Reading the interface between a minibinder and a lytic transglycosylase

The target is a lytic transglycosylase subunit from Pseudomonas, possibly a single domain of it. The site combines helices, strands and loops, with hydrophobic and aromatic side chains alongside several arginines.

Target sequence: MLFAIALQESGARLRGHLMPWPWTLNVAGKPQRFARRDEACAALKQALIRHDPKRIDVGLGQTNLGYHPDRYHSACEALDPRANLAVTAALLRAHYADSGDWAVAAGRYHRPAGGKPAARYRRQFSQHWQRVQAVVASPRGPQP

The binder has 70 residues and meets the target with two helices and the loop between them.

Starting binder: MKKKKSSKEEIIEELEQMLYTLQIMIEVSVEFIDDTPKFSEKDRKNMKRVYRLMKEAYNELLEELKEVKQ

Predicted structure:
Amino acid sequence: MLFAIALQESGARLRGHLMPWPWTLNVAGKPQRFARRDEACAALKQALIRHDPKRIDVGLGQTNLGYHPDRYHSACEALDPRANLAVTAALLRAHYADSGDWAVAAGRYHRPAGGKPAARYRRQFSQHWQRVQAVVASPRGPQP
Amino acid sequence: MKKKKSSKEEIIEELEQMLYTLQIMIEVSVEFIDDTPKFSEKDRKNMKRVYRLMKEAYNELLEELKEVKQ
Repeated sequence: MLFAIALQESGARLRGHLMPWPWTLNVAGKPQRFARRDEACAALKQALIRHDPKRIDVGLGQTNLGYHPDRYHSACEALDPRANLAVTAALLRAHYADSGDWAVAAGRYHRPAGGKPAARYRRQFSQHWQRVQAVVASPRGPQP
Repeated sequence: MKKKKSSKEEIIEELEQMLYTLQIMIEVSVEFIDDTPKFSEKDRKNMKRVYRLMKEAYNELLEELKEVKQ
């Protein structure tokens, strides 16, 4: 469950493998990936000077800093793989408690209001999940 | 003075970050299962399968790292 969400949110192609990548930002709809944590942290600090935190998603689960301002001790803590995934897990559990279905919860994680955007996310999540299983089961997996 | 990393050193660093990320994913996934109220039998089966696949992927990346270091 968490792996598939991380892959959908922050997935990157690394040496022929599709994997979640923690040094990942989305700033005002523009995805950015960095080779190193310190580079991502510097970019995040710049993004916070120029943009509303509600337009900034961070890390493995792409936690929105504007809608979840109290989940981290600092902005760059949101890049930490363990801290980020812990927040993602907590948010996903809340949506599961409301829906009783993990795929529905995953869609609501992306779009809390539900509807067609959340339904599209659920479909993409399920398809992406199937591709992940095929790639991981075959180390030389087909090009996605 | 800039340190210039070799292509081999860059590959090693990337593989180590991939392994670190996957290790954290595995650990948090176990904690998530342990900390969450009852899962359906279908969900538990799917989570066990994913856990196994992540461990297999980890071992394959570890072998790739060993080969690069040789």

All structures and binding effects here are computed, and none is measured. Each step mutates the template, meaning the best design so far, and is compared with it. Mutations are always in the binder, and target residues are marked as such.

Step 1. In helix 2, L53 rests against target Q133, V136 and A137. What does L53K do to binding?

Prediction: binding becomes stronger, and this variant becomes the template. K53 still lies against target Q133 and V136. Lysine can pack with its carbon chain while leaving its charge in water, but the contacts do not explain the gain.

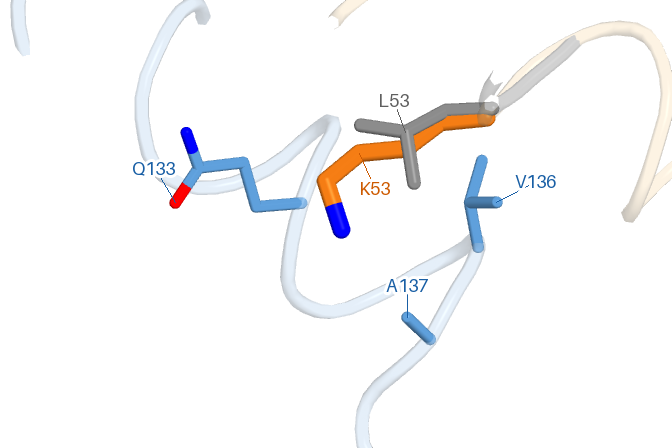
L53K near target Q133, V136 and A137, with the old side chain gray, the new one orange and target residues blue. Here and below, any dashes link polar atoms that lie close in one sampled model; the text follows the consensus of the predictions, so the two can differ.

Step 2. In helix 1, Q17 packs against target W21 and hydrogen-bonds to target W23 and the A35 backbone, while D35 grazes target R93. Does Q17Y/D35F impair binding?

Prediction: yes, severely, and the template stays. The complex cannot be modelled reliably, so there are no new contacts to read. Either aromatic ring may be too bulky for its place.

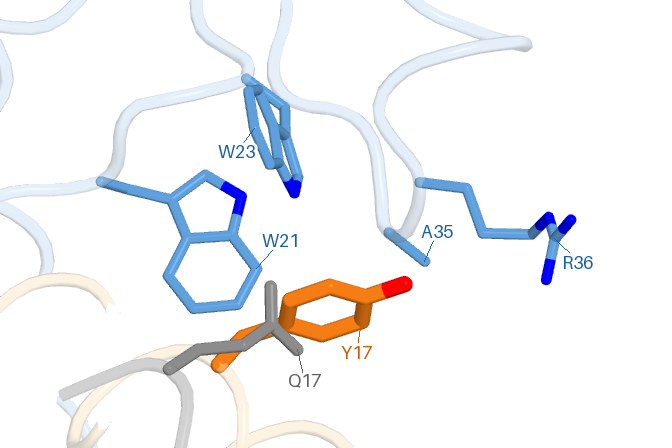
Q17Y beside target W21, W23, A35 and R36.

Step 3. Q17 again starts with its packing and hydrogen bonds intact. Would Q17V be expected to raise or lower binding?

Prediction: neither, most likely, so it is not kept. V17 lies against target W21, P22 and W23, and binder E13 loses its salt bridge to target R36. Nonpolar packing may compensate for the missing polar bonds.

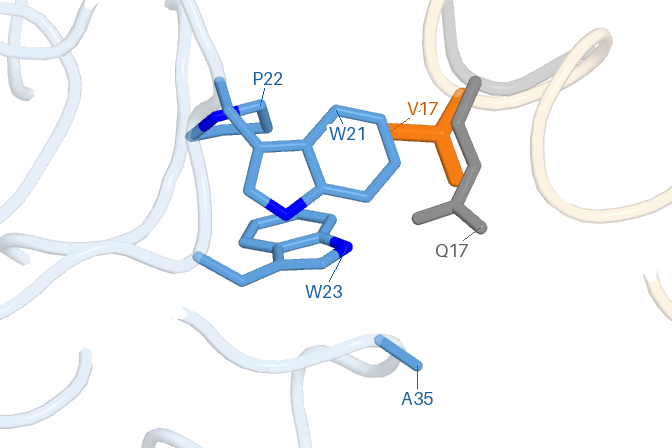
Q17V beside target W21, P22, W23 and A35.

Step 4. I24 in helix 1 sits against target P81 and R82, and M47 in helix 2 only brushes target M1. Would I24V/M47E outcompete the template?

Prediction: plausibly yes, and both mutations carry forward. V24 keeps the same partners, E47 packs against target M1 and hydrogen-bonds to its backbone, and binder L22 now reaches target M19. A carboxylate can accept a bond that methionine makes poorly, a possible source of the gain, though V24 may also contribute.

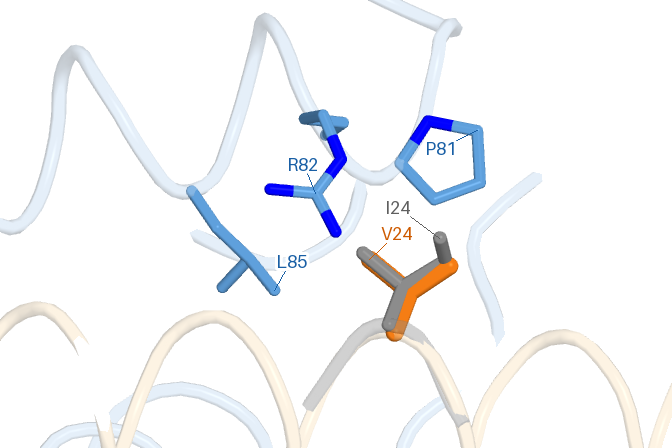
I24V beside target P81, R82 and L85.

Step 5. Next to Q17 and its hydrogen bonds, M18 nestles among target L14, R15, H17 and M19. Does Q17I/M18P raise, lower or preserve binding?

Prediction: it lowers binding sharply and is discarded. I17 packs much as valine did, but P18 reaches only target L14, and binder E14 and T21 lose contacts. Proline is the likelier cause, since it shortens the side chain and breaks helical hydrogen bonding, but it is not tested alone.

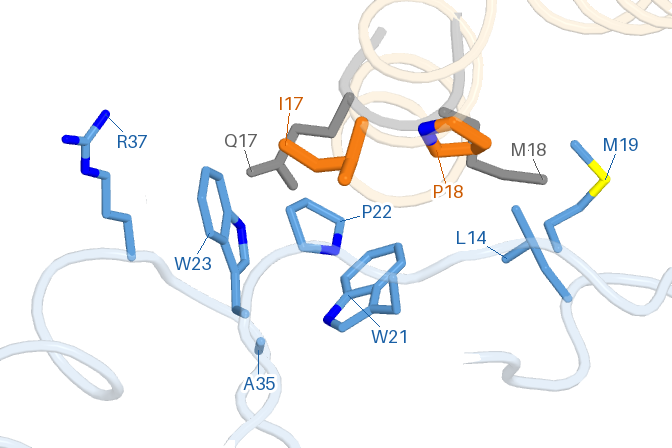
Q17I/M18P among target L14, M19, W21, P22 and W23.

Step 6. The template still has Q17 bonded to target W23 and A35. How does Q17T look for binding?

Prediction: unremarkable, with binding about unchanged and the template retained. T17 rests on target W21, P22 and W23. Together with valine, this suggests that a small branched side chain can stand in for glutamine.

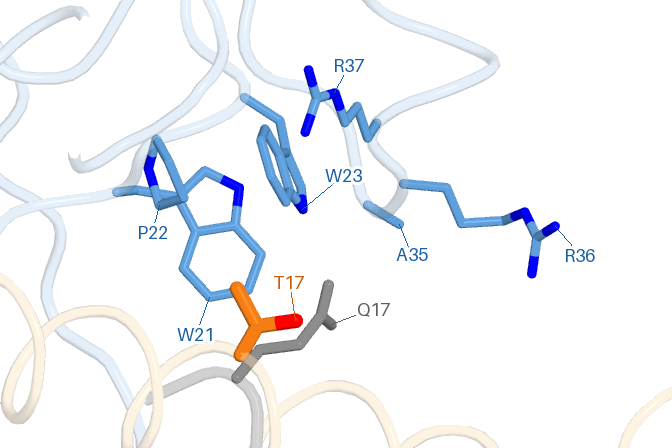
Q17T beside target W21, P22, W23 and A35.

Step 7. In helix 1, M25 contacts target L2, F3, A6 and L85, and E31 forms a salt bridge with target R82. What consequence does M25L/E31D have for binding?

Prediction: essentially none, and the template stands. L25 meets target F3, P20 and L85, so it still covers hydrophobic surface. The shorter D31 gives up the bridge and just skims target R93, which suggests the bridge is dispensable.

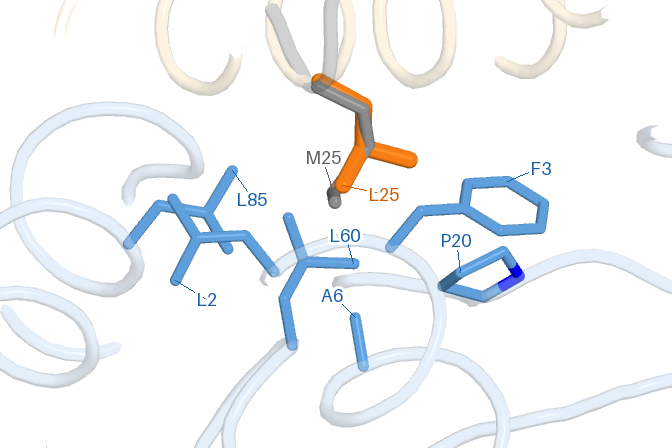
M25L among target L2, F3, A6, P20 and L85.

Step 8. In helix 2, M54 leans on target F3, and E60 lightly touches target H17 and V136. Does M54E/E60Q impair binding?

Prediction: no, binding is left about the same, and neither mutation is adopted. E54 still meets target F3, perhaps through its carbon chain, and Q60 settles against target P139.

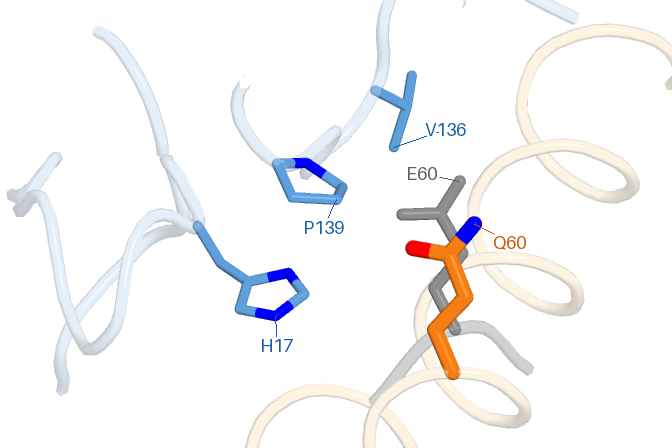
E60Q near target H17, V136 and P139.

Step 9. E31 remains paired with target R82. Relative to the template, would E31F raise or lower binding?

Prediction: lower it, most likely, so E31 stays. F31 hardly reaches target R93, and binder L22 loses target M19. Aspartate gave up the same bridge with no net cost in step 7, so the trouble may be a large hydrophobic ring with little to pack against.

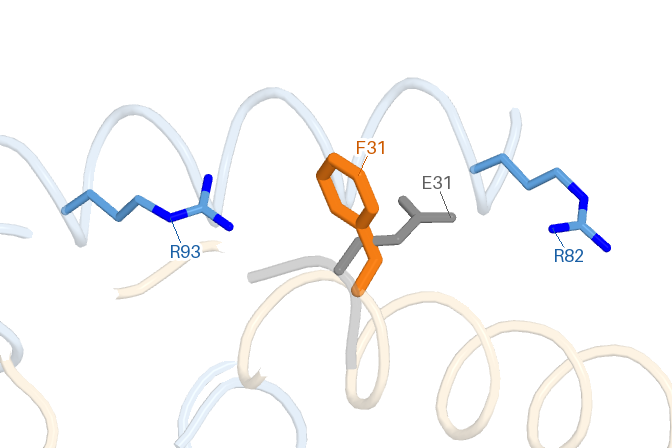
E31F near target R82 and R93.

Step 10. L22 in helix 1 touches target M19, and E64 in helix 2 forms a salt bridge with target R15. Would L22F/E64M outcompete the template?

Prediction: no, it would plausibly lose by a wide margin, and it is dropped. No dependable model of the complex emerges. Crowding at position 22, loss of the charge pair, or both could be responsible.

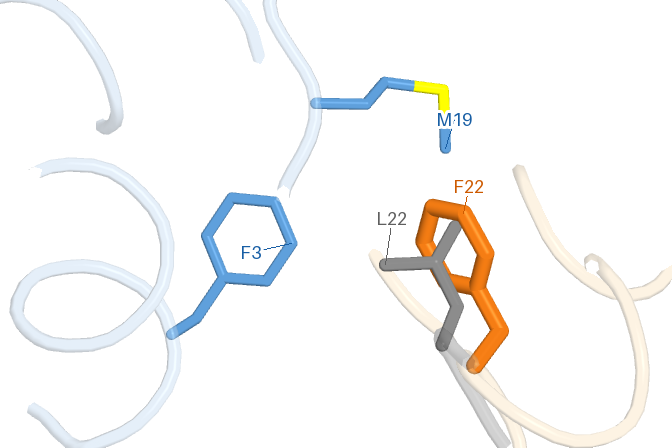
L22F near target F3 and M19.

Step 11. K38 in the connecting loop grazes target Y96 and W102, and A57 in helix 2 grazes target V136. Does K38N/A57L raise, lower or preserve binding?

Prediction: it raises binding, giving a new template. N38 packs against target Y96, and L57 reaches target H17, which binder M18 no longer touches. Both marginal contacts become firmer, and either may account for the gain.

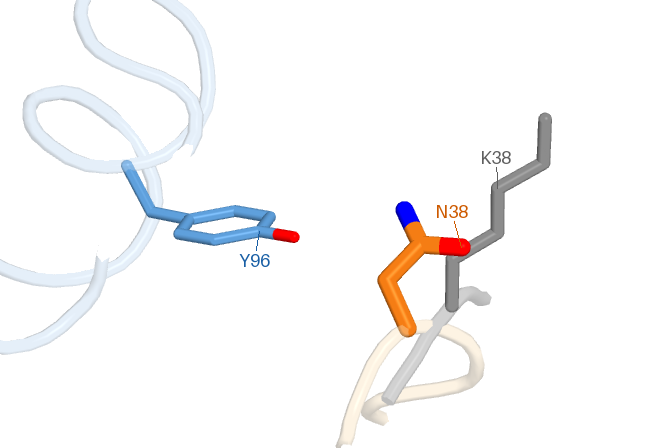
K38N beside target Y96.

Step 12. L22 lies against target M19, while E47 bonds to the target M1 backbone and packs against target M1 and W129. How does L22Y/E47V look for binding?

Prediction: very poor, and the template is kept. Y22 contacts target F3 and M19, but V47 loses the hydrogen bond and only skims target W129. Binder F32 and L57 also lose contacts. As in step 10, a ring at position 22 accompanies a large predicted loss, although again it does not come alone.

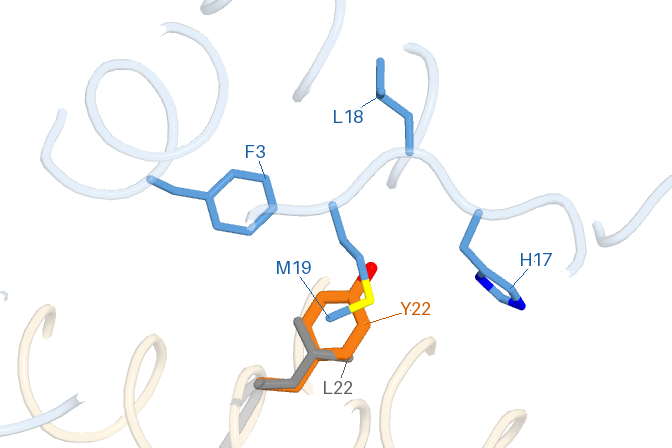
L22Y among target F3, H17, L18 and M19.

Step 13. N38 rests on target Y96, and K53 on target V136. What does N38Y/K53L do to binding?

Prediction: little or nothing, so the template holds. Y38 packs against target Y96 and adds a backbone hydrogen bond, while L53 meets target V135 and V136. Leucine's return might hide a gain from tyrosine, or lysine may matter less in this template.

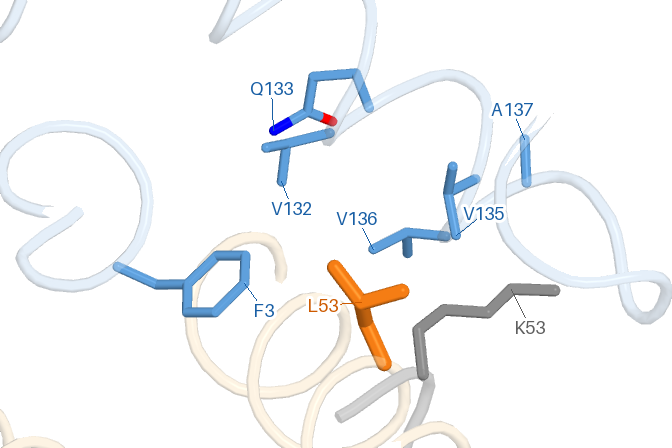
K53L near target Q133, V135, V136 and A137.

Step 14. E47 holds the target M1 backbone, and K53 touches target V136. Does E47K/K53Y impair binding?

Prediction: yes, and it is set aside. Y53 spreads over target F3, V135, V136 and R140, but K47 finds no lasting partner, and binder F32 leaves target M1 and L2. Lysine cannot accept glutamate's hydrogen bond, which may outweigh the added packing, though tyrosine could itself disturb the fit.

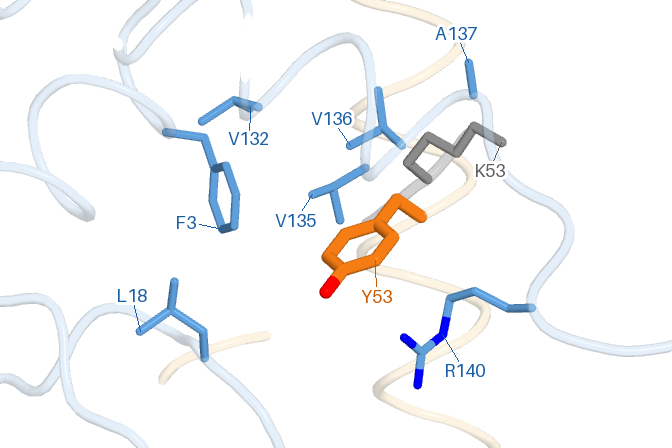
K53Y among target F3, V135, V136 and R140.

Step 15. In the loop, T36 hydrogen-bonds to target R93 and packs against target W102, which D43 in helix 2 merely brushes. Would T36S/D43E be expected to raise or lower binding?

Prediction: raise it, most likely, and both mutations enter the template. S36 keeps threonine's contacts, and E43 stays peripheral. Binder P37 now packs against target Y96 and makes a backbone hydrogen bond to target W102, while N38 trades packing for a hydrogen bond to target Y96. The loop seems to seat better, through either mutation or both.

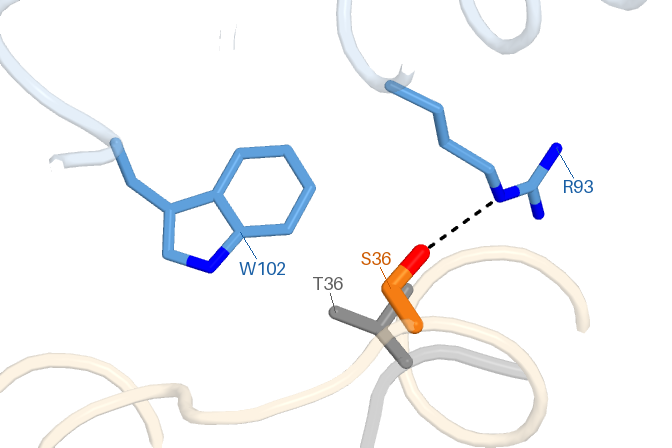
T36S beside target R93 and W102.

Step 16. In helix 2, V50 contacts target F3 and W129, and E56 skims target A137. Would V50M/E56M outcompete the template?

Prediction: plausibly not, as they look evenly matched, and the template remains. M50 keeps target F3 but loses W129, and M56 makes only glancing contact. The longer hydrophobic chain at position 50 apparently finds no extra surface.

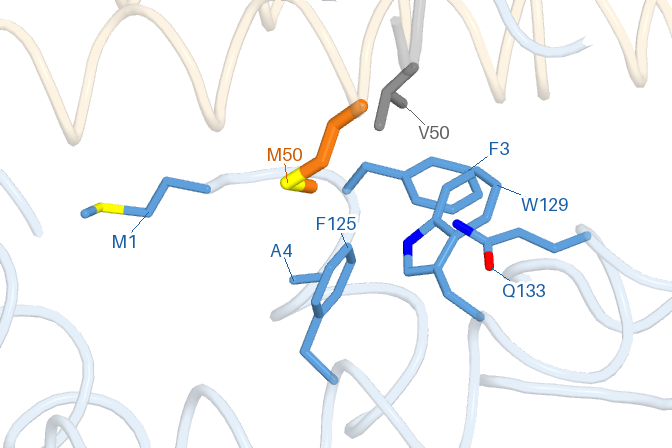
V50M near target M1, F3 and W129.

Step 17. K53 lies along target V136 and A137, and L57 against target H17. Does K53I/L57T raise, lower or preserve binding?

Prediction: it roughly preserves binding and is not carried forward. I53 meets target Q133 and V136, T57 keeps target H17, and binder E14 gains a salt bridge to target R15. Both positions seem to accept more than one kind of side chain.

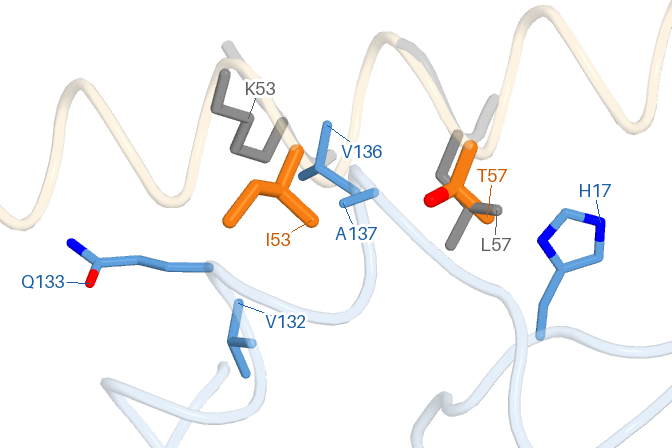
K53I/L57T near target H17, Q133, V136 and A137.

Step 18. D35 is just within reach of target R93, and E60 rests on target H17. How does D35T/E60K look for binding?

Prediction: much the same, leaving the template in place. T35 hydrogen-bonds to target R93, but K60 has no stable contact, and binder Q17 loses its bond to the target A35 backbone. Small gains and losses may cancel.

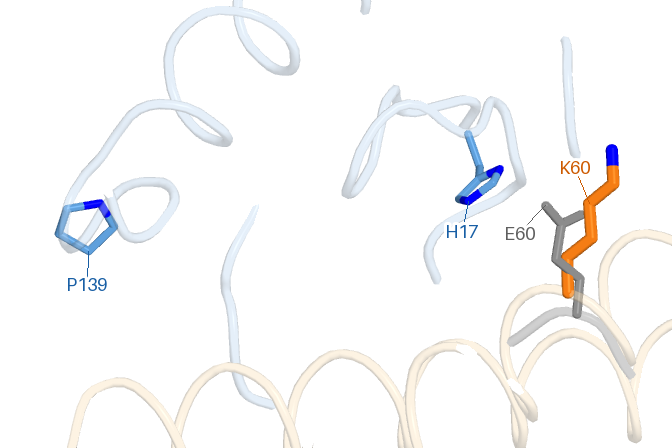
E60K near target H17 and P139.

Step 19. K3, in the binder's N-terminal tail, has no persistent contact with the target. What consequence does K3E have for binding?

Prediction: none to speak of, and it is not kept. E3 likewise stays clear of the target, which probably explains why reversing the charge matters so little.

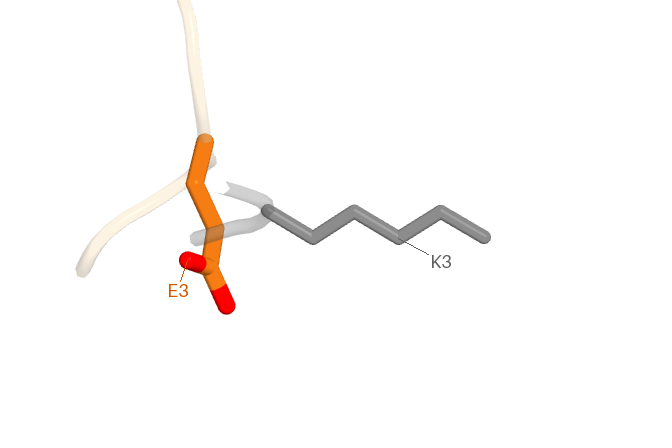
K3E, with the old binder laid onto the new pose and no target residue close enough to draw.

The best design overall is the template from step 15, carrying I24V/T36S/K38N/D43E/M47E/L53K/A57L. It is predicted to bind far better than the starting binder, and its interface is modelled with confidence.

Final binder: MKKKKSSKEEIIEELEQMLYTLQVMIEVSVEFIDDSPNFSEKERKNEKRVYRKMKELYNELLEELKEVKQ

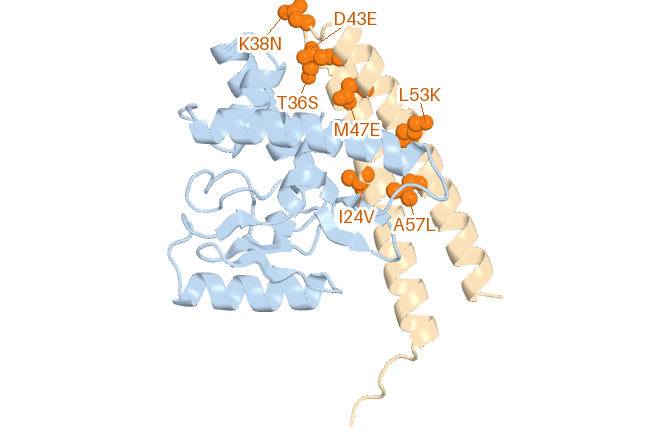
The final complex, with the target pale blue, the binder pale orange and side chains that differ from the start as orange spheres.

What does this target want from a binder? The predictions favor a hydrophobic face on helix 1: M18 against target L14 and M19, methionine or leucine at 25 against target F3 and L85, and F32 among target L2, A89, L92 and W102. Position 17 takes glutamine, valine or threonine beside target W21 and W23. Binder E27 and E64 pair with target R82 and R15, though neither they nor F32 are tested individually.

In the loop, the favored arrangement has serine at 36 bonding to target R93, with P37 and N38 engaging target Y96 and W102. In helix 2, it has glutamate at 47 bonding to the target M1 backbone, V50 against target F3 and W129, lysine at 53 along target V136, and leucine at 57 reaching target H17, with some latitude at 50, 53 and 57.

The predictions argue directly against phenylalanine at 31. With less certainty, because these mutations come in pairs, they also disfavor proline at 18, aromatic rings at 17, 22 and 35, valine or lysine at 47, tyrosine at 53, and methionine at 64.